Scientist: A proline in a loop of the target, an endonuclease from Lactobacillales, lies against the third helix of our 64-residue minibinder.

The target sequence is: MSIKKQCNHAGCRELVPFNEKYCQKHQKTVKRVYKKDYHERKANEGRYFAFYRSKAWRKLSYTYRLNHPVCEECLSHGIIVKSDMVDHMEEIRDNWDRRYDETNLRALCWSCHNTKTARERKRRELNQ

The starting binder is: MKEEVKRDIRTLKRAIPKVKNPQLKRQLKAILKLMQEALAGGTISDYEWGIAIFRKGMRFIANQ

Predicted complex (target, then binder):
């Protein structure tokens, strides 16, 4: 008797073998949504996608992180954690002109970045 | 840069026992651990970061 778990798709009650993430239905749905979402995302975000891959951004963010080697959020709580990335406090989609503004940058660990990203997604959903 | 990181680790190891402020001492021990991880990482980028975190630790000491 194999141990079963619930499908990871939100709201799905289908049981799958413990080593599977999605039921067969949602494996196909996830693949289909990912492909469509990628093309729409690329078409709608090409400017921002190109910016984060740009040589100018990579140089600025690398230099900034060397000057801020500790996650600034964790440091505000007295905890020393390695910074992993450089984040815009005001997102470039909201204010493109501040994309190179060092006062709009903050060095974060991935945990703090992911928490911020989830909060911002919820805020945008509430506003539109 | 590897040898500079090793030298900086030795410097920090000697400095930490002399620190009287317990919060500062804990912060410097955390920095030491991170520098050791940077050394073990083995890349130039790891070493550059290790030097940067050491400088952060020295500024903490200077500002106490």
């Amino acid at each position: 008797m194999s141990i079963k778990k619930q499908c990871n798709h939100a709201g799905c009650r289908e049981l799958v073998p413990f080593n599977e993430k999605y039921c067969q239905k949602h494996q196909k749905t996830v693949k289909r949504v990912y492909k469509k979402d990628y093309h729409e995302r690329k078409a709608n975000e090409g400017r921002y996608f190109a910016f984060y891959r740009s040589k100018a951004w990579r140089k600025l963010s690398y230099t900034y992180r060397l000057n801020h080697p500790v996650c600034e959020e964790c440091l505000s709580h007295g905890i020393i954690v390695k910074s992993d990335m450089v984040d815009h406090m005001e997102e470039i989609r909201d204010n493109w002109d501040r994309r190179y503004d060092e006062t709009n940058l903050r060095a974060l660990c991935w945990s703090c970045h992911n928490t911020k990203t989830a909060r911002e997604r919820k805020r945008r959903e509430l506003n539109q | 840069m590897k040898e500079e990181v090793k030298r900086d680790i030795r410097t920090l190891k000697r400095a930490i026992p002399k620190v009287k402020n317990p919060q500062l001492k804990r912060q410097l021990k955390a920095i030491l651990k991170l520098m050791q991880e940077a050394l073990a990482g083995g890349t130039i980028s790891d070493y550059e970061w290790g030097i940067a975190i050491f400088r952060k630790g020295m500024r903490f000491i200077a500002n106490q």

Colleague: That is the target's Pro69, between a helix carrying Tyr62, Arg65 and Leu66 and a stretch carrying Leu75, Ile80 and Lys82. All structures and binding effects here are predictions, not measurements. Each step makes substitutions in the parent sequence, the best binder so far.

Scientist: Would Gln27→Trp, in helix 2, tighten or loosen the grip on the target?

Colleague: Loosen it greatly, by prediction. Glutamine rests against the target's Ile80, whereas the tryptophan variant finds no reliable placement. The large ring may not fit beside that loop.

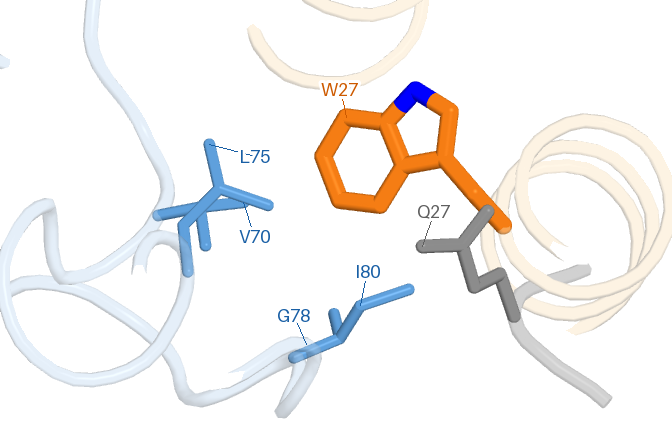
Gln27→Trp near the target's Gly78 and Ile80, with the old side chain gray, the new one orange and target residues blue. Throughout, dashed lines are the polar contacts of just the one model drawn; the text goes by what most predictions agree on, which may be fewer bonds.

Scientist: Is the version with Pro17→Ala and Trp49→Phe a better binder than the parent sequence?

Colleague: Yes, it is predicted to be far better, and both substitutions carry forward. In helix 3, Trp49 lies against the target's Pro69 and Lys82; the smaller phenylalanine meets Arg65 and Lys82. The binder's Leu34 and Glu48 also gain packing against the target's Lys82 and Tyr62, respectively. Position 17 makes no lasting contact either way, though removing proline may steady helix 1. Neither substitution can take the credit alone.

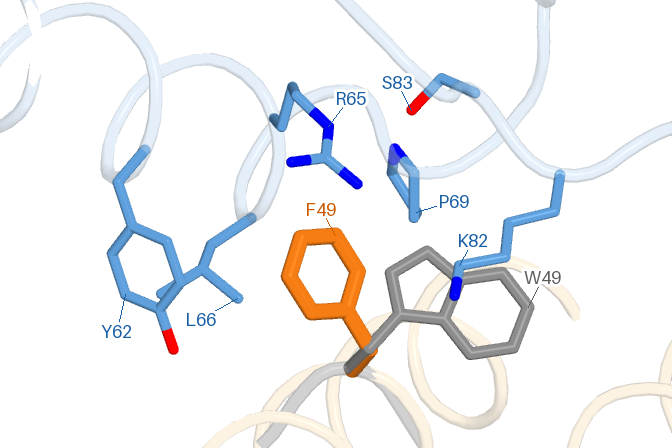
Trp49→Phe beside the target's Arg65, Pro69 and Lys82.

Scientist: What would you expect from Ser45→Leu with Ala52→Tyr, both in helix 3?

Colleague: Expect much weaker binding. Ser45 only grazes the target's Tyr62, while leucine reaches Tyr62, Arg65 and Leu66. Ala52 sits against the target's Leu66 and Pro69, while tyrosine meets Pro69 and Val70. The binder also docks differently, perhaps to accommodate the added bulk.

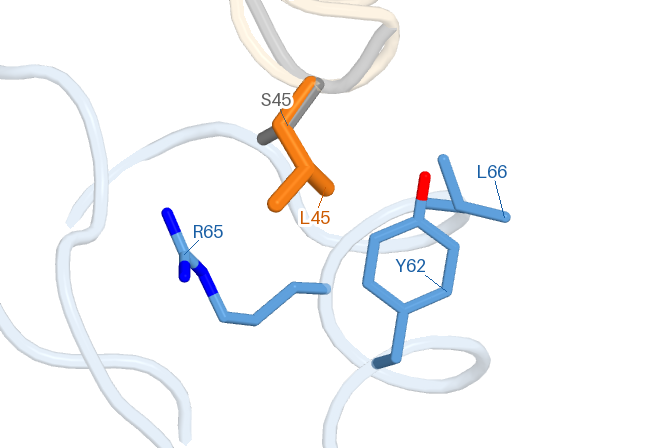
Ser45→Leu near the target's Tyr62, Arg65 and Leu66, with the old binder laid onto the new pose.

Scientist: Would a variant with Ala52→Tyr and Ile53→Met outcompete the parent sequence?

Colleague: No, it is predicted to lose badly. Both original side chains touch the target's Pro69, and the variant has no dependable docking position. Crowding is plausible, but this step cannot separate the substitutions.

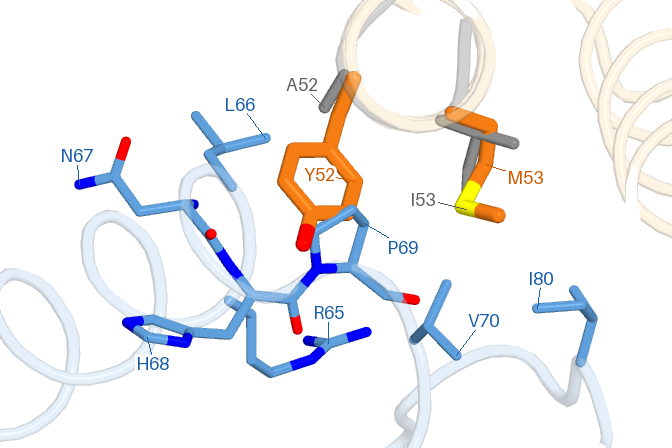
Ala52→Tyr and Ile53→Met laid onto the earlier pose, near the target's Leu66 and Pro69.

Scientist: Should I expect Gln27→Lys with Lys56→Leu to leave binding intact, or change it?

Colleague: Expect it to stay intact, so the parent sequence stands. Gln27 now hydrogen-bonds to the backbone of the target's Gly78; lysine loses that bond but lies against Gly78 and Ile80. In helix 3, Leu56 keeps the contact with the target's Pro69 and adds Val70. The effects could be small or could cancel.

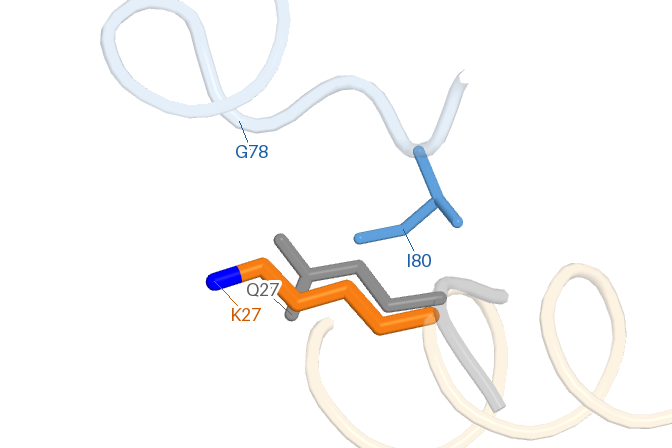
Gln27→Lys beside the target's Gly78 and Ile80.

Scientist: In which direction do Lys56→Leu and Phe60→Trp shift affinity?

Colleague: Neither; predicted affinity is about the same, and they aren't kept. Leucine again adds the target's Val70, while tryptophan, late in helix 3, covers the target's Leu75 and Ile80 as phenylalanine does. Extra hydrophobic surface seems to buy little here.

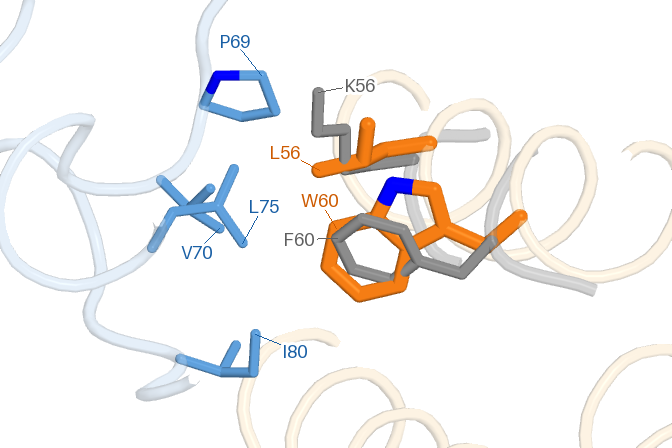
Phe60→Trp and Lys56→Leu with the target's Pro69, Val70, Leu75 and Ile80.

Scientist: Would Ala52→Tyr alone tighten or loosen the grip?

Colleague: Loosen it sharply, in the prediction. Alanine's methyl group tucks against the target's Leu66 and Pro69, and with tyrosine no convincing complex emerges. The space is probably too tight for a ring, which could also account for both earlier losses involving this substitution.

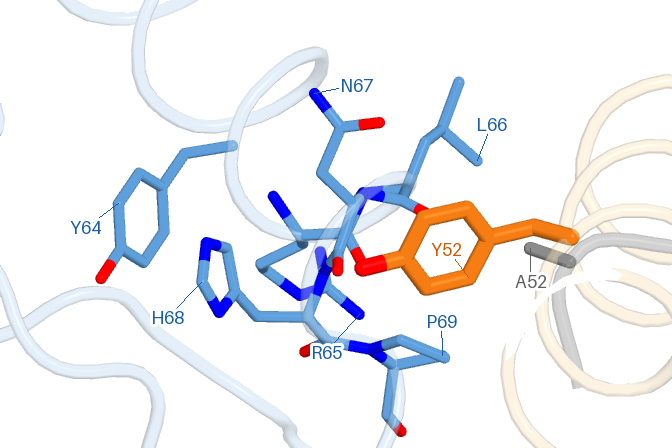
Ala52→Tyr laid onto the earlier pose, near the target's Arg65, Leu66 and Pro69.

Scientist: Does Leu34→Tyr with Phe49→Val make a better binder?

Colleague: No, a far poorer one, as modelled. Leu34, in helix 2, touches the target's Lys82, and Phe49 lies along its Arg65 and Lys82. The variant's placement is uncertain. Valine may be too short to reach those long side chains, or tyrosine too bulky for leucine's place.

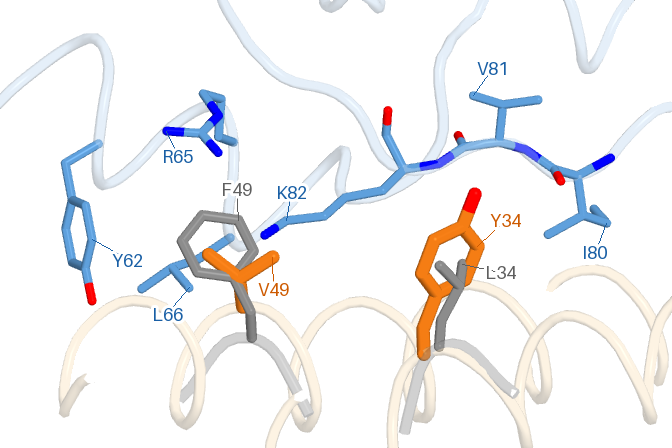
Phe49→Val and Leu34→Tyr laid onto the earlier pose, near the target's Arg65 and Lys82.

Scientist: What would you expect from Ile53→Phe?

Colleague: Expect stronger binding; this becomes the parent sequence. Isoleucine touches only the target's Pro69, whereas phenylalanine spans Pro69 and Lys82. A flat aromatic face suits both a proline ring and the hydrocarbon stem of lysine, which may explain the gain.

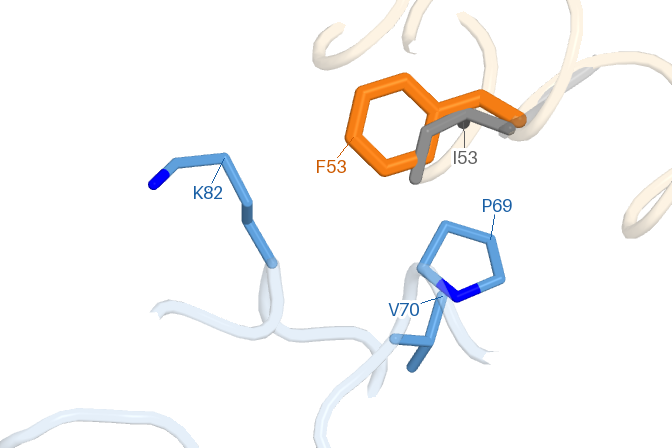
Ile53→Phe with the target's Pro69, Val70 and Lys82.

Scientist: Would the Phe53→Tyr variant outcompete that new parent sequence?

Colleague: Plausibly not; the predictions are evenly matched, and phenylalanine stays. Tyrosine contacts the same target residues, Pro69 and Lys82, suggesting that the ring does the work and the hydroxyl adds little.

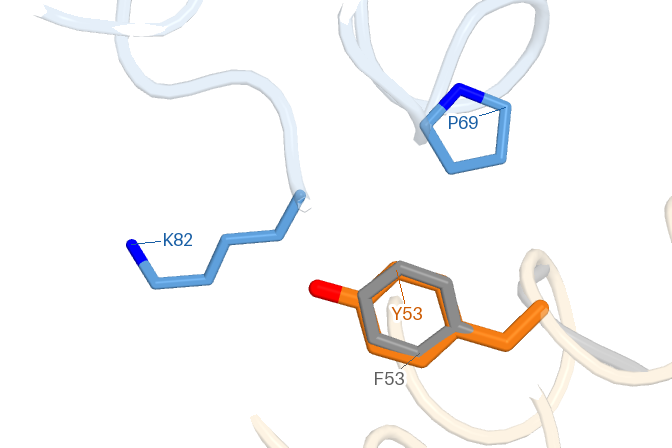
Phe53→Tyr beside the target's Pro69 and Lys82.

Scientist: Would Phe49→Glu with Ala52→Tyr leave binding intact, or change it?

Colleague: Change it, much for the worse, by prediction. In this parent sequence, Phe49 covers the target's Tyr62, Arg65 and Leu66, with Ala52 against its Leu66 and Pro69. The variant has no trustworthy bound arrangement. Glutamate gives up a hydrophobic ring, but Ala52→Tyr is damaging by itself, so glutamate's share is unknown.

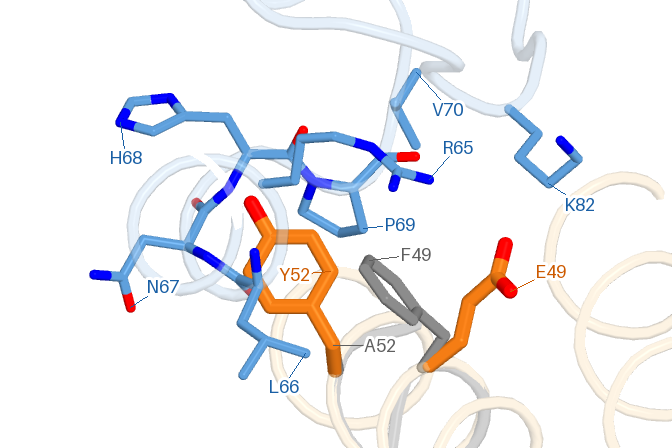
Ala52→Tyr and Phe49→Glu laid onto the earlier pose, near the target's Arg65, Leu66 and Pro69.

Scientist: Predict which way Ile31→Asn with Ser45→Ala shifts affinity.

Colleague: Downward; computed affinity drops steeply. Ile31, in helix 2, just brushes the target's Ile80, and Ser45 now hydrogen-bonds to the target's Tyr62. The variant cannot be placed with any assurance. Alanine lacks the hydroxyl for that bond, and asparagine might unsettle the binder's own packing; either could be responsible.

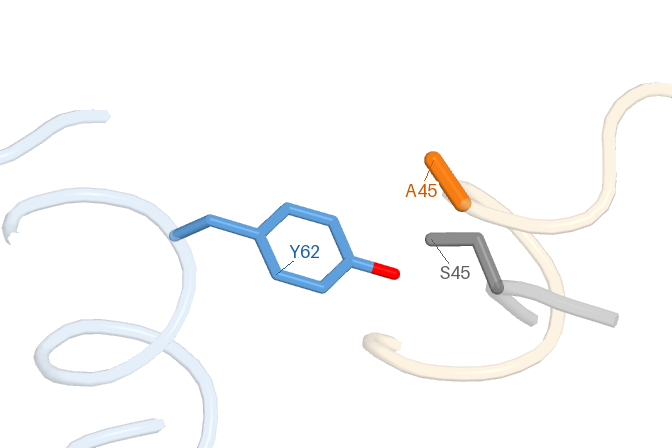
Ser45→Ala beside the target's Tyr62.

Scientist: Would Glu48→Ile, in helix 3, tighten or loosen the grip?

Colleague: Loosen it a great deal, as modelled. Glutamate both leans on and hydrogen-bonds to the target's Tyr62, and with isoleucine no clear binding mode appears. A branched hydrocarbon cannot accept a hydrogen bond, so polarity probably matters here.

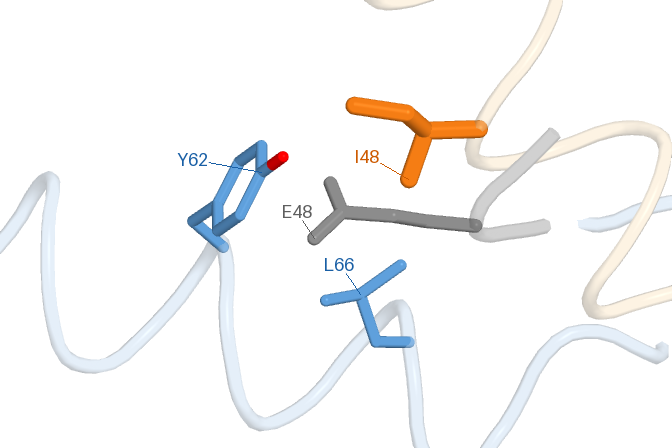
Glu48→Ile with the target's Tyr62 and Leu66.

Scientist: Is the Ala30→Leu version a better binder than the parent sequence?

Colleague: No, it is predicted to be much poorer. Alanine, in helix 2, nestles against the target's Ile80, which leucine only skims. The binder gains packing from Ser45 and Phe53, but loses the hydrogen bonds from Gln27 and Ser45, along with Ala52's contact with the target's Leu66. The larger side chain seems to nudge the whole interface out of place.

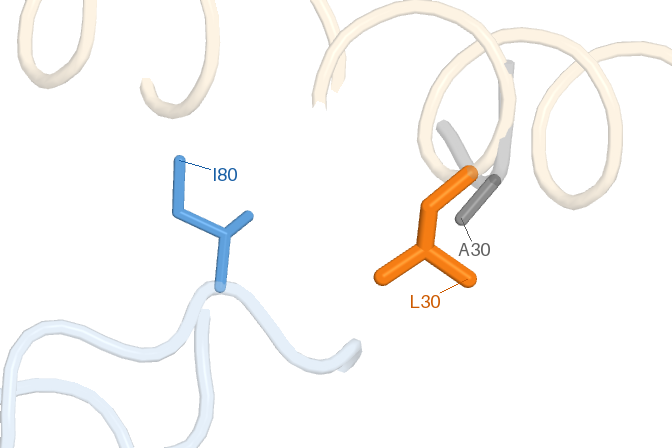
Ala30→Leu beside the target's Ile80, with the old binder laid onto the new pose.

Scientist: What would you expect from Gln27→Ile?

Colleague: Expect far weaker binding. Glutamine's bond to the target's Gly78 and contact with Ile80 give way to an unresolved complex. Lysine also lacks that bond yet is tolerated alongside Lys56→Leu, so reach and flexibility may matter too.

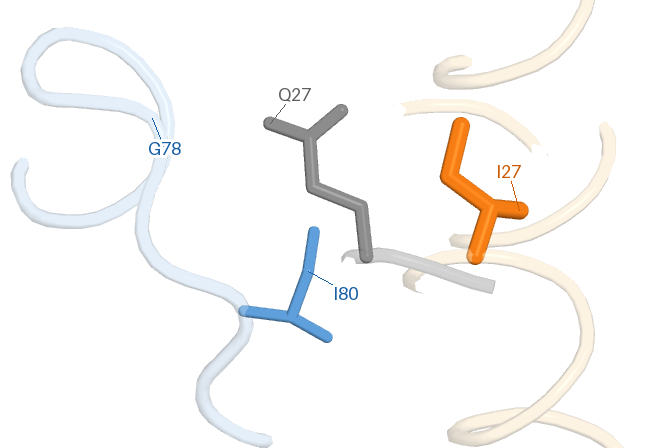
Gln27→Ile laid onto the earlier pose, near the target's Gly78 and Ile80.

Scientist: Would the Gln27→Val variant outcompete the parent sequence?

Colleague: No, it is predicted to lose by a wide margin, again without a settled position on the target. Valine is short, nonpolar and branched near the backbone, probably a poor way to reach the target's Gly78 and Ile80 from a helix.

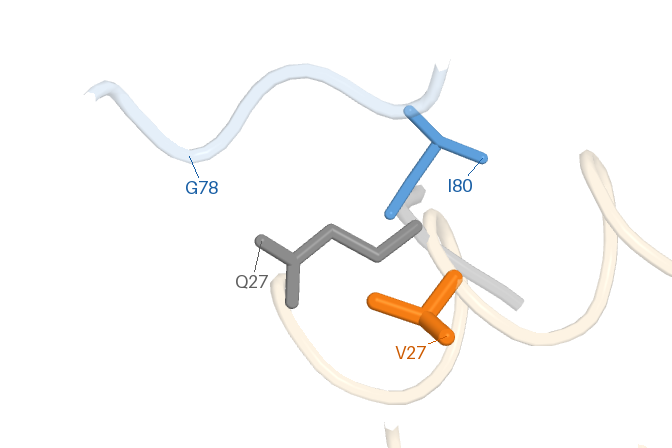
Gln27→Val laid onto the earlier pose, near the target's Gly78 and Ile80.

Scientist: Which design ranks highest overall?

Colleague: The one carrying Pro17→Ala, Trp49→Phe and Ile53→Phe, which is predicted to bind far better than the start and has a confidently modelled interface.

Its sequence is: MKEEVKRDIRTLKRAIAKVKNPQLKRQLKAILKLMQEALAGGTISDYEFGIAFFRKGMRFIANQ

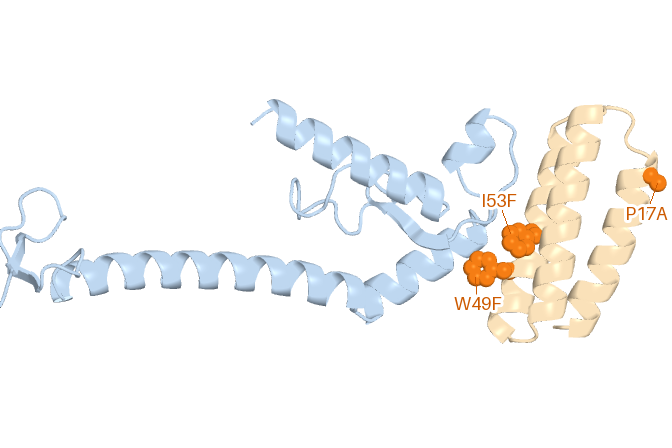
The final complex, with the target pale blue, the binder pale orange and side chains that differ from the start as orange spheres.

Scientist: So what does this target want from a binder?

Colleague: The predictions favor aromatic rings around a small residue on helix 3. Phe49 covers the target's Tyr62, Arg65 and Leu66, although its advantage is seen only together with Ala17. Phenylalanine or tyrosine at 53 spans the target's Pro69 and Lys82, and Ala52 fits against its Leu66 and Pro69.

Around that centre, they favor the polar Ser45 and Glu48 bonding to the target's Tyr62, and a long, flexible, polar side chain such as Gln27 beside its Gly78. The binder's small Ala30 meets the target's Ile80, Leu34 meets its Lys82, and Phe60 covers its Leu75 and Ile80.

They disfavor bulk at binder positions 30 and 52, and hydrophobic replacements at 27 and 48. More hydrophobic surface at 56 and 60 brings no predicted gain.